# Tuning a minibinder against a bacterial JAB domain

A histidine from the metal-binding motif typical of JAB domains was the landmark of this site, and the starting minibinder laid its C-terminal strand against it. The target was a bacterial JAB domain-containing protein. All structures and outcomes here were predicted by a structural model, so they are plausible but unconfirmed by experiment.

Target: MTSPMFPAIDTWILPQAAVAASLEEMAIDGRAGNEGIVLWLGRREGRVAEVTHVVRLRGPLVAKAPDLLTVDSVLFADVADLAFELGVRLVGQVHSHGPFAGVRFSRTDHTYGLRVPSYLSAVAPDYALNPDTQAIDFGFHVFEPSTDAAGCYRLLNTDEVRTRILTPADRVVQVLSVGEDPCEP

Starting binder: ERLFRVRRLSLTDERITLLLTDLEGRRFIVEAPAPPPGQNYVYVEVEGEEDLIQAFVNPSSRFA

Predicted structure:
């Protein structure tokens, strides 16, 4: 036996509400000229993962810059604890790129992105500032482990996105925040 | 899929030891070969489970 016992995820259910909430959060950072990020929590059943929660990352343990995001391990641990309490798990994320970077993973994304089998990591265009952006406009990358080499993220082509990323219009998601909120005044 | 809270108890160059807690509060101390640098998961055996458990470890990251 040379393979993990966990079958790869074939299909993701990413509700339109999750896409909208993700864009809305990242647009806050985009209006400041910075990349933004949210995490997706949900459930796996068989080879299907469903996103049920969108996690906003706030406070000093996430650093947001025009071309870089840094998420501290303490913040990820807090998200993992919240997911466990809710009976869900981390299944993916989306982060934004600026207007000229496109939606392919950068070298940094490939090098330092989470290396978890079947993790769904998307890139949103235009600092998420266009509210009409649809899931098909994201660059969806999936982490694929390997027995003979380091695993890597692979960009799904358009046909794969259309068949493997399902975006139902009628599902509700919960939006959560982790980290310290900025003081409004 | 069975969920566990994961805590790292120790990590050496060769071994990683984890404390897994399930939703019923049961605790399992499990050990595995240390993951390669940059890998954010390990597979561990838990008494009473037929399949390996995928445990997230060492998650910090950058994106650009």
């Amino acid at each position: 036996m040379t393979s993990p016992m966990f079958p790869a995820i074939d299909t993701w259910i990413l509700p339109q509400a999750a896409v909208a909430a993700s864009l809305e959060e990242m647009a806050i950072d985009g209006r400041a000229g910075n990349e933004g990020i949210v995490l997706w929590l949900g459930r796996r059943e068989g080879r299907v993962a469903e996103v049920t929660h969108v996690v906003r990352l706030r406070g000093p343990l996430v650093a947001k810059a025009p071309d870089l995001l840094t998420v501290d391990s303490v913040l990820f641990a807090d998200v993992a604890d919240l997911a466990f309490e809710l009976g869900v798990r981390l299944v993916g994320q989306v982060h934004s790129h600026g207007p000229f970077a496109g939606v392919r993973f950068s070298r940094t994304d490939h090098t330092y992105g989470l290396r978890v089998p079947s993790y769904l990591s998307a890139v949103a265009p235009d600092y998420a500032l266009n509210p009409d952006t649809q899931a098909i406009d994201f660059g969806f990358h999936v982490f694929e482990p390997s027995t003979d080499a380091a695993g890597c993220y692979r960009l799904l082509n358009t046909d794969e996105v259309r068949t493997r990323i399902l975006t139902p219009a009628d599902r509700v998601v919960q939006v959560l925040s982790v980290g310290e909120d900025p003081c409004e005044p | 899929e069975r969920l566990f809270r994961v805590r790292r108890l120790s990590l050496t160059d060769e071994r990683i030891t984890l404390l897994l807690t399930d939703l019923e509060g049961r605790r399992f101390i499990v050990e595995a070969p240390a993951p390669p640098p940059g890998q954010n998961y390990v597979y561990v055996e838990v008494e009473g489970e037929e399949d390996l458990i995928q445990a997230f470890v060492n998650p910090s990251s950058r994106f650009a």

Each trial mutated the incumbent, meaning the best design so far, and was judged against it. The binder ended at Ala64, so any higher residue number belongs to the target.

## The surface around target Phe6, Phe84 and Arg115

Trial 1 made Q54K, and predicted affinity fell steeply. The binder's Gln54, on its fifth strand, had rested against target Phe6, whereas the lysine variant could not be placed reliably. A positive charge may have been unwelcome beside that hydrophobic ring.

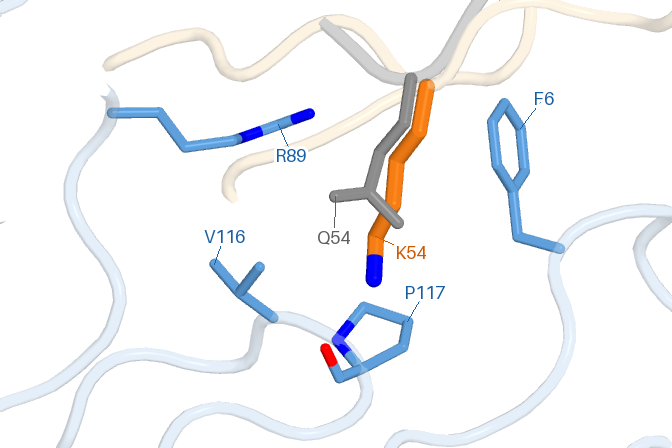
Q54K laid onto the earlier pose, with the old side chain gray, the new one orange, and target Phe6, Arg89, Val116 and Pro117 blue. In every panel, a dashed line is a polar contact in that particular model; the text goes by what most predictions agree on, which may be fewer bonds.

With L3Y in trial 2, computed binding went far down. Leu3, in the binder's N-terminal loop, had nestled against target Phe84, Gly87 and Val88. No dependable pose emerged with tyrosine, whose longer, rigid side chain perhaps did not fit there.

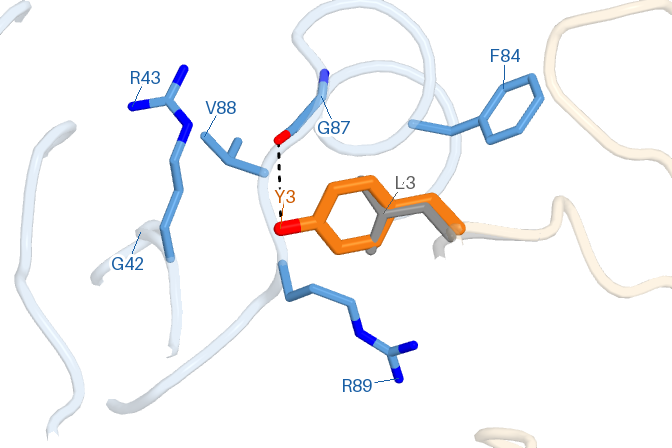
L3Y beside target Phe84, Gly87, Val88 and Arg89.

Trial 3, R5W, was predicted to diminish binding greatly. From the binder's first strand, Arg5 had formed salt bridges with target Asp81 and Glu85 while leaning on Phe84. Tryptophan cannot supply that charge pairing, a possible reason the complex became uncertain.

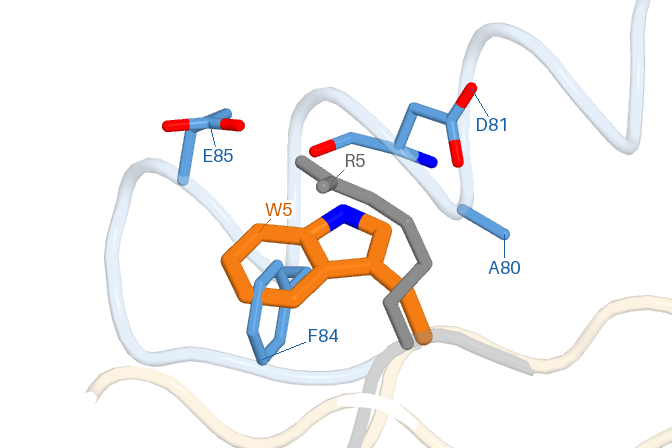
R5W laid onto the earlier pose, near target Asp81, Phe84 and Glu85.

Trial 4 introduced N40T, and predicted affinity fell. The binder's loop residue Asn40 had touched target Leu114 and hydrogen-bonded to the backbone of Arg115. The variant had no trustworthy pose; branched threonine may have disturbed the geometry those bonds needed.

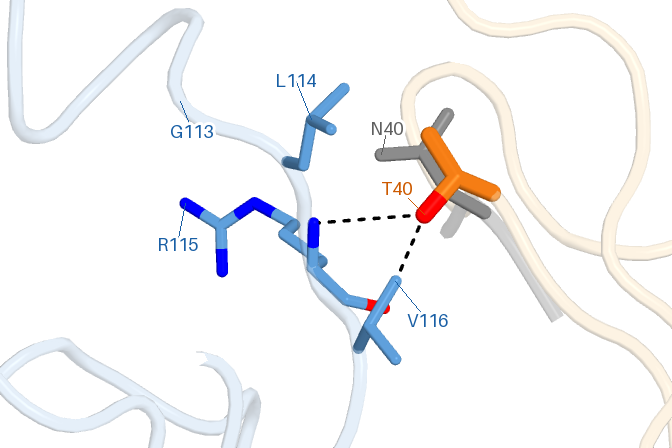
N40T next to target Leu114, Arg115 and Val116.

E1K, in trial 5, sent computed binding sharply down. The binder's Glu1 had made a salt bridge with target Arg89. Reversing the charge plausibly turned attraction into repulsion, and the model no longer settled on a complex.

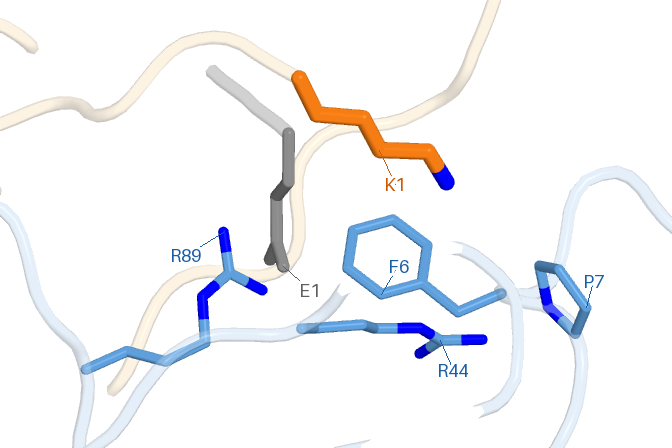
E1K with target Phe6, Arg44 and Arg89.

For F56P in trial 6, predicted affinity dropped. Phe56 had reached from a binder loop to target Leu90 and Val116. Proline gives up the aromatic surface and constrains the backbone, and either effect could explain why the binder's placement became doubtful.

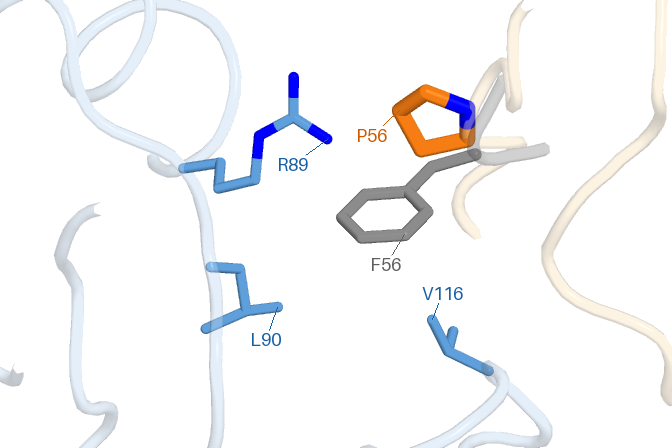
F56P near target Arg89, Leu90 and Val116.

Trial 7 combined E1D/L3G/Q54Y, and computed binding went down heavily. The mutations shortened the acid facing target Arg89, removed the side chain lying on Phe84, and put a ring where glutamine had met target Phe6. No convincing pose remained, and the blame could not be divided.

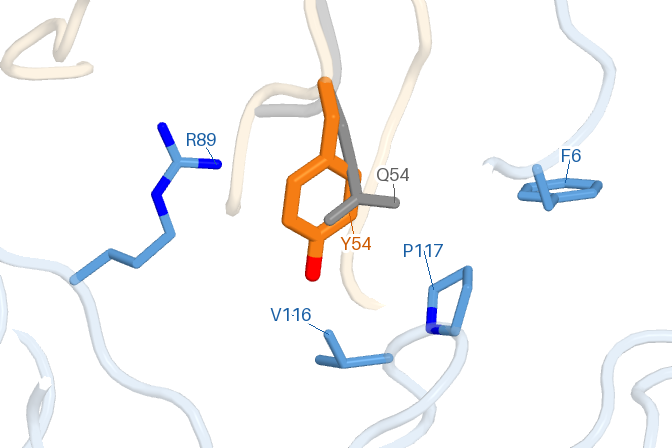
Q54Y among target Phe6, Arg89, Val116 and Pro117.

R5N, tested in trial 8, was predicted to diminish binding. The binder's Asn5 still touched target Phe84 and hydrogen-bonded to Asp81, but the salt bridges were gone. A neutral hydrogen bond seemed an incomplete substitute for a positive charge near this acidic helix. The starting design remained the incumbent.

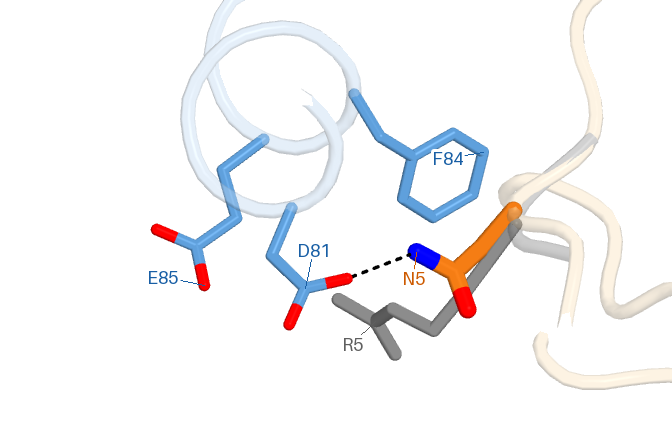
R5N facing target Asp81, Phe84 and Glu85.

Trial 9 made E50R, and predicted affinity rose markedly. Glu50, on the binder's fifth strand, had lacked any steady target contact, while arginine lay against target Phe6. Its long, flat-tipped cation suits an aromatic ring, which may account for part of the gain.

The surroundings shifted too. Binder Leu52 reached target Pro117, binder Gln54 reached Val116, and the backbone of binder Glu1 bonded to Arg89. Meanwhile the binder's Phe56, Pro59 and Ser60 loosened from Val116, Phe76 and Ser73, respectively. E50R was carried forward.

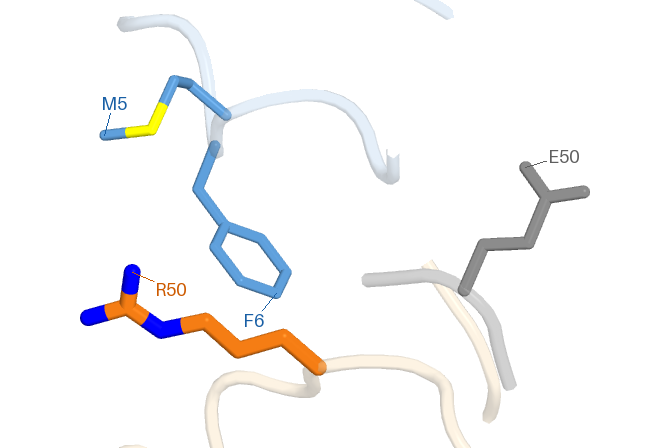
E50R by target Met5 and Phe6, with the old binder laid onto the new pose.

## The binder's termini and neighboring loops

In trial 10, R2W/L3W/P37K drove computed binding far down. The binder's Arg2 and Pro37 had only grazed target Arg89 and Arg115, respectively, whereas its Leu3 had been seated among Phe84, Gly87, Val88 and Arg89. The variant gave no reliable complex. Crowding at position 3 would agree with L3Y, although this trial did not isolate it.

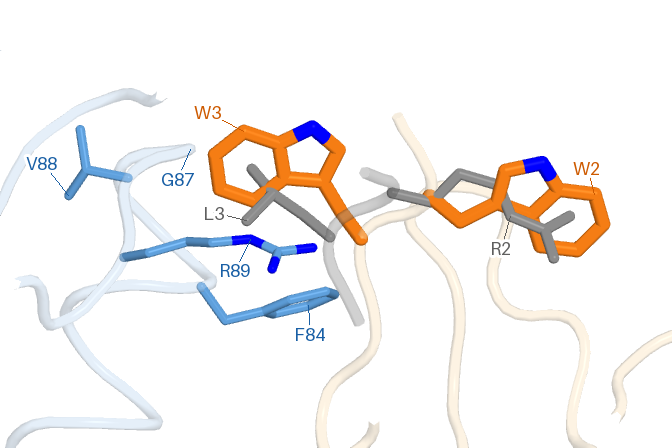
L3W and R2W beside target Phe84, Gly87, Val88 and Arg89.

Trial 11 brought R5Y/Y41V/A64I, and predicted affinity fell a long way. Binder Arg5 had touched target Phe84, and binder Tyr41 had lain on Arg115 and Pro117. The terminal Ala64 had fitted against Leu68 and Thr108, with its backbone bonded to His97 and Asp109. Isoleucine might have been too bulky there, but with the pose unresolved, the lost arginine or tyrosine could equally have been responsible.

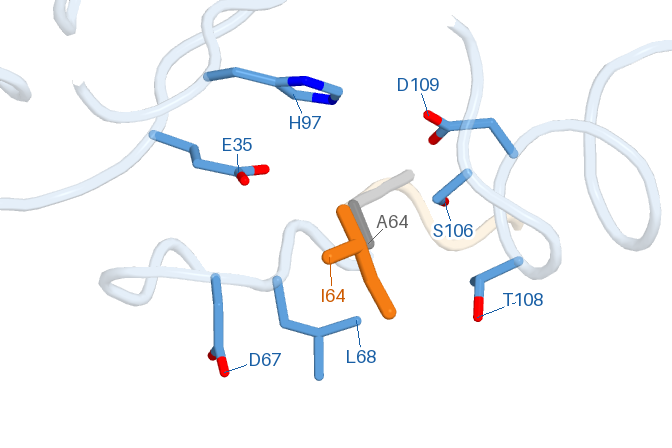
A64I among target Leu68, His97, Ser106, Thr108 and Asp109.

With E1N/R2G/F63M in trial 12, computed binding went down. The binder's Asn1 hydrogen-bonded to Arg89 and touched target Phe6, but lost glutamate's salt bridges to target Arg44 and Arg89. Binder position 2 stayed marginal as glycine.

On the binder's last strand, Met63 kept the backbone pairing with Leu69 and contact with target Ile37, Leu69 and the landmark His95. Unlike phenylalanine, it missed Val71, Gln93 and Gly113. Lost charge pairing, a less filled pocket, or both could explain the decline.

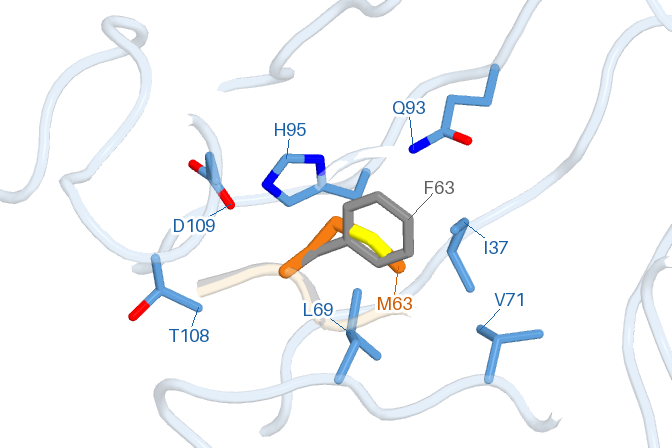
F63M with target Ile37, Leu69, Val71, Gln93 and His95.

Trial 13, R5I, was predicted to diminish binding severely. Isoleucine touched target Asp81 and Phe84, and binder Arg50 gained target Met5, while binder Leu3 lost Val88 and binder Glu1 lost its backbone bond to Arg89. The contacts did not explain so large a fall, since the incumbent's Arg5 showed no steady salt bridge. Longer-range attraction to the acidic helix may have mattered, which would fit every replacement tried there.

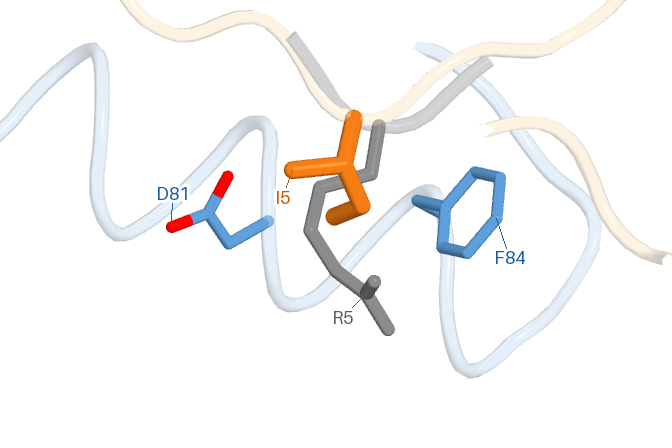
R5I against target Asp81 and Phe84.

After E1N/Q39P/Y43F in trial 14, predicted affinity fell sharply. Binder Asn1 again gave up the salt bridges to target Arg44 and Arg89. Binder Pro39 merely brushed Arg115, as glutamine had, and the ring at binder position 43 moved from target Phe6 to Met5. The binder's Leu3 also lost Val88, its Tyr41 lost Arg115, and its Arg62 lost a backbone bond to Tyr112. E1N was a suspect shared with trial 12, but was never tested alone.

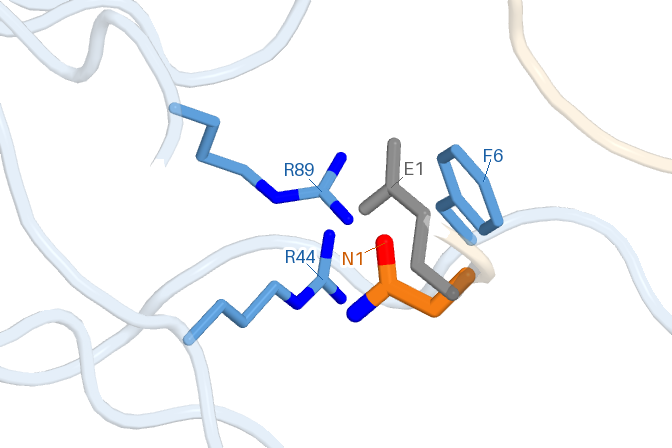
E1N near target Phe6, Arg44 and Arg89.

## Along target Val71 and the adjoining hydrophobic patch

Trial 15 made R62K, and computed binding stayed about level. On the binder's last strand, lysine preserved both the packing and the backbone hydrogen bond with target Tyr112, although binder Phe56 slipped off Leu90. Either long, basic side chain appeared adequate, and the incumbent kept arginine.

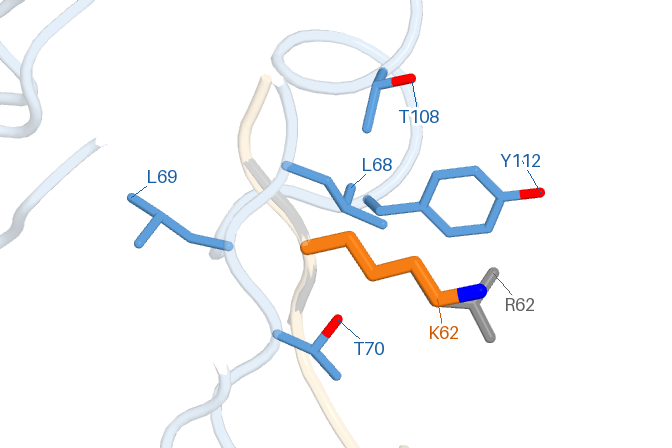
R62K alongside target Thr70, Thr108 and Tyr112.

S60G, in trial 16, left predicted affinity essentially unchanged. Binder Ser60 had only skimmed the target from Thr70 to Ser73, and glycine was similarly peripheral. Nearby, a hydrogen bond to the Tyr112 backbone came from binder Ser61 instead of Arg62. The side chain at position 60 seemed to contribute little, and the mutation was not kept.

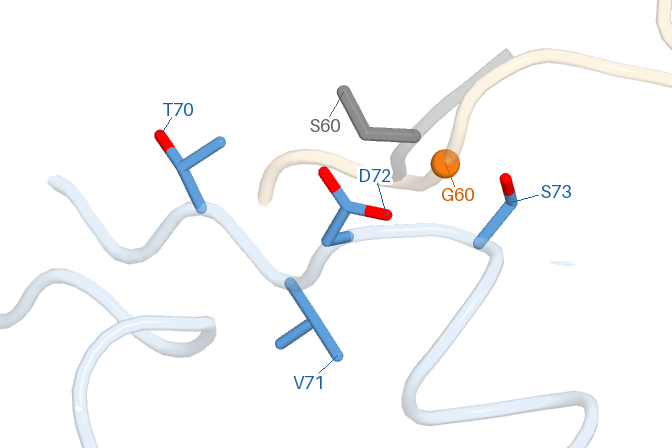
S60G beside target Thr70, Val71, Asp72 and Ser73.

Trial 17, S61F, was predicted to boost binding. Binder Ser61 had paired with target Val71 through its backbone. Phenylalanine retained that bond and added packing against Ser73, Phe76, Gly113 and Leu114, probably covering hydrophobic surface that serine had left open. Elsewhere, binder Phe56 gained Ala77 and Ala80, and the backbone of binder Gly38 bonded to Arg115 as binder Tyr41 left it. S61F joined E50R in the incumbent.

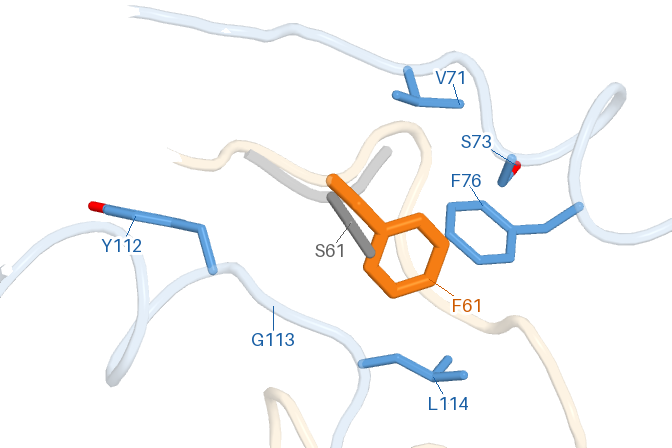
S61F among target Val71, Ser73, Phe76, Gly113 and Leu114.

With L9E/Q54M/N58E in trial 18, computed binding went up. Binder Met54 exchanged glutamine's hydrogen bond to the Leu90 backbone for packing on Leu90, and stayed against Val116. Binder position 9 had no steady target contact before or after, and binder Glu58 kept the backbone bond to Ser73. The binder's Asn40 and Arg62 gained packing on Arg115 and Thr70, respectively, while its Phe56 left Leu90.

A flexible, uncharged methionine plausibly suited this hydrophobic patch, but the added acids may also have contributed. All three mutations were kept.

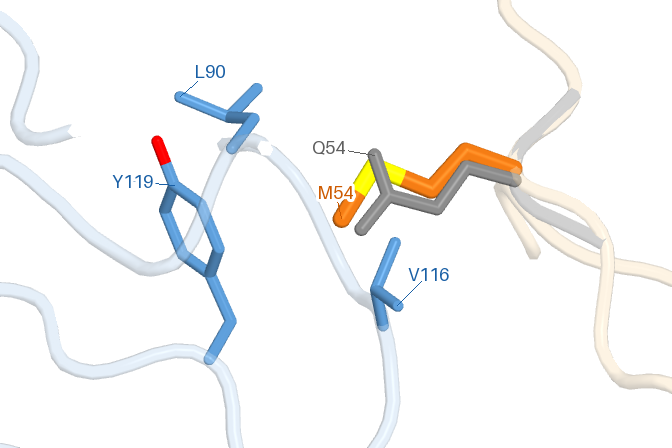
Q54M with target Leu90, Val116 and Tyr119.

## The whole interface

The best design came from trial 18 and carried L9E/E50R/Q54M/N58E/S61F. Its predicted affinity was far above that of the start, and its interface was modelled with confidence.

Final binder: ERLFRVRRESLTDERITLLLTDLEGRRFIVEAPAPPPGQNYVYVEVEGERDLIMAFVEPSFRFA

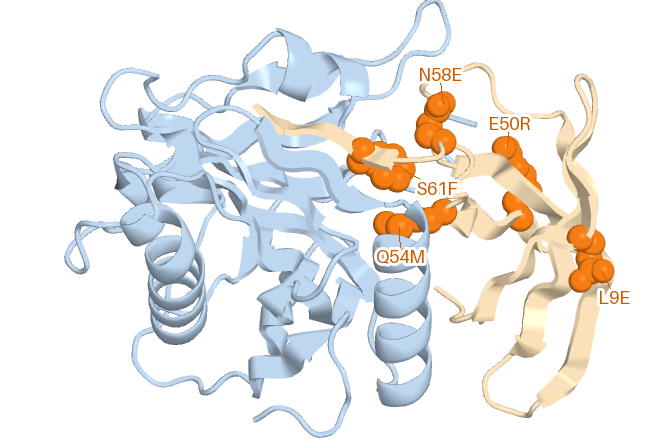
The final complex, with the target pale blue, the binder pale orange, and side chains that differ from the start as orange spheres.

The predictions favored a binder whose C-terminal strand paired with target Leu69 and Val71, with phenylalanine at position 61 reaching Phe76 and Leu114. Position 62 accepted arginine or lysine, and position 60 serine or glycine. Binder Phe63 against His95 and a small Ala64 near His97 looked worth preserving, though both were mutated only in combinations.

Elsewhere on the binder, the predictions favored an acid at position 1 facing the target's arginines, leucine at 3 beside Phe84, and arginine at 5 near Asp81. They also favored asparagine at 40 along the Arg115 backbone, phenylalanine at 56, and especially arginine at 50 against target Phe6. Methionine at 54 fitted Leu90 and Val116, with its credit shared.

The changes to avoid, by these predictions, were lysine at binder position 1 or 54, a bulky aromatic at 3, an uncharged residue at 5, threonine at 40 and proline at 56.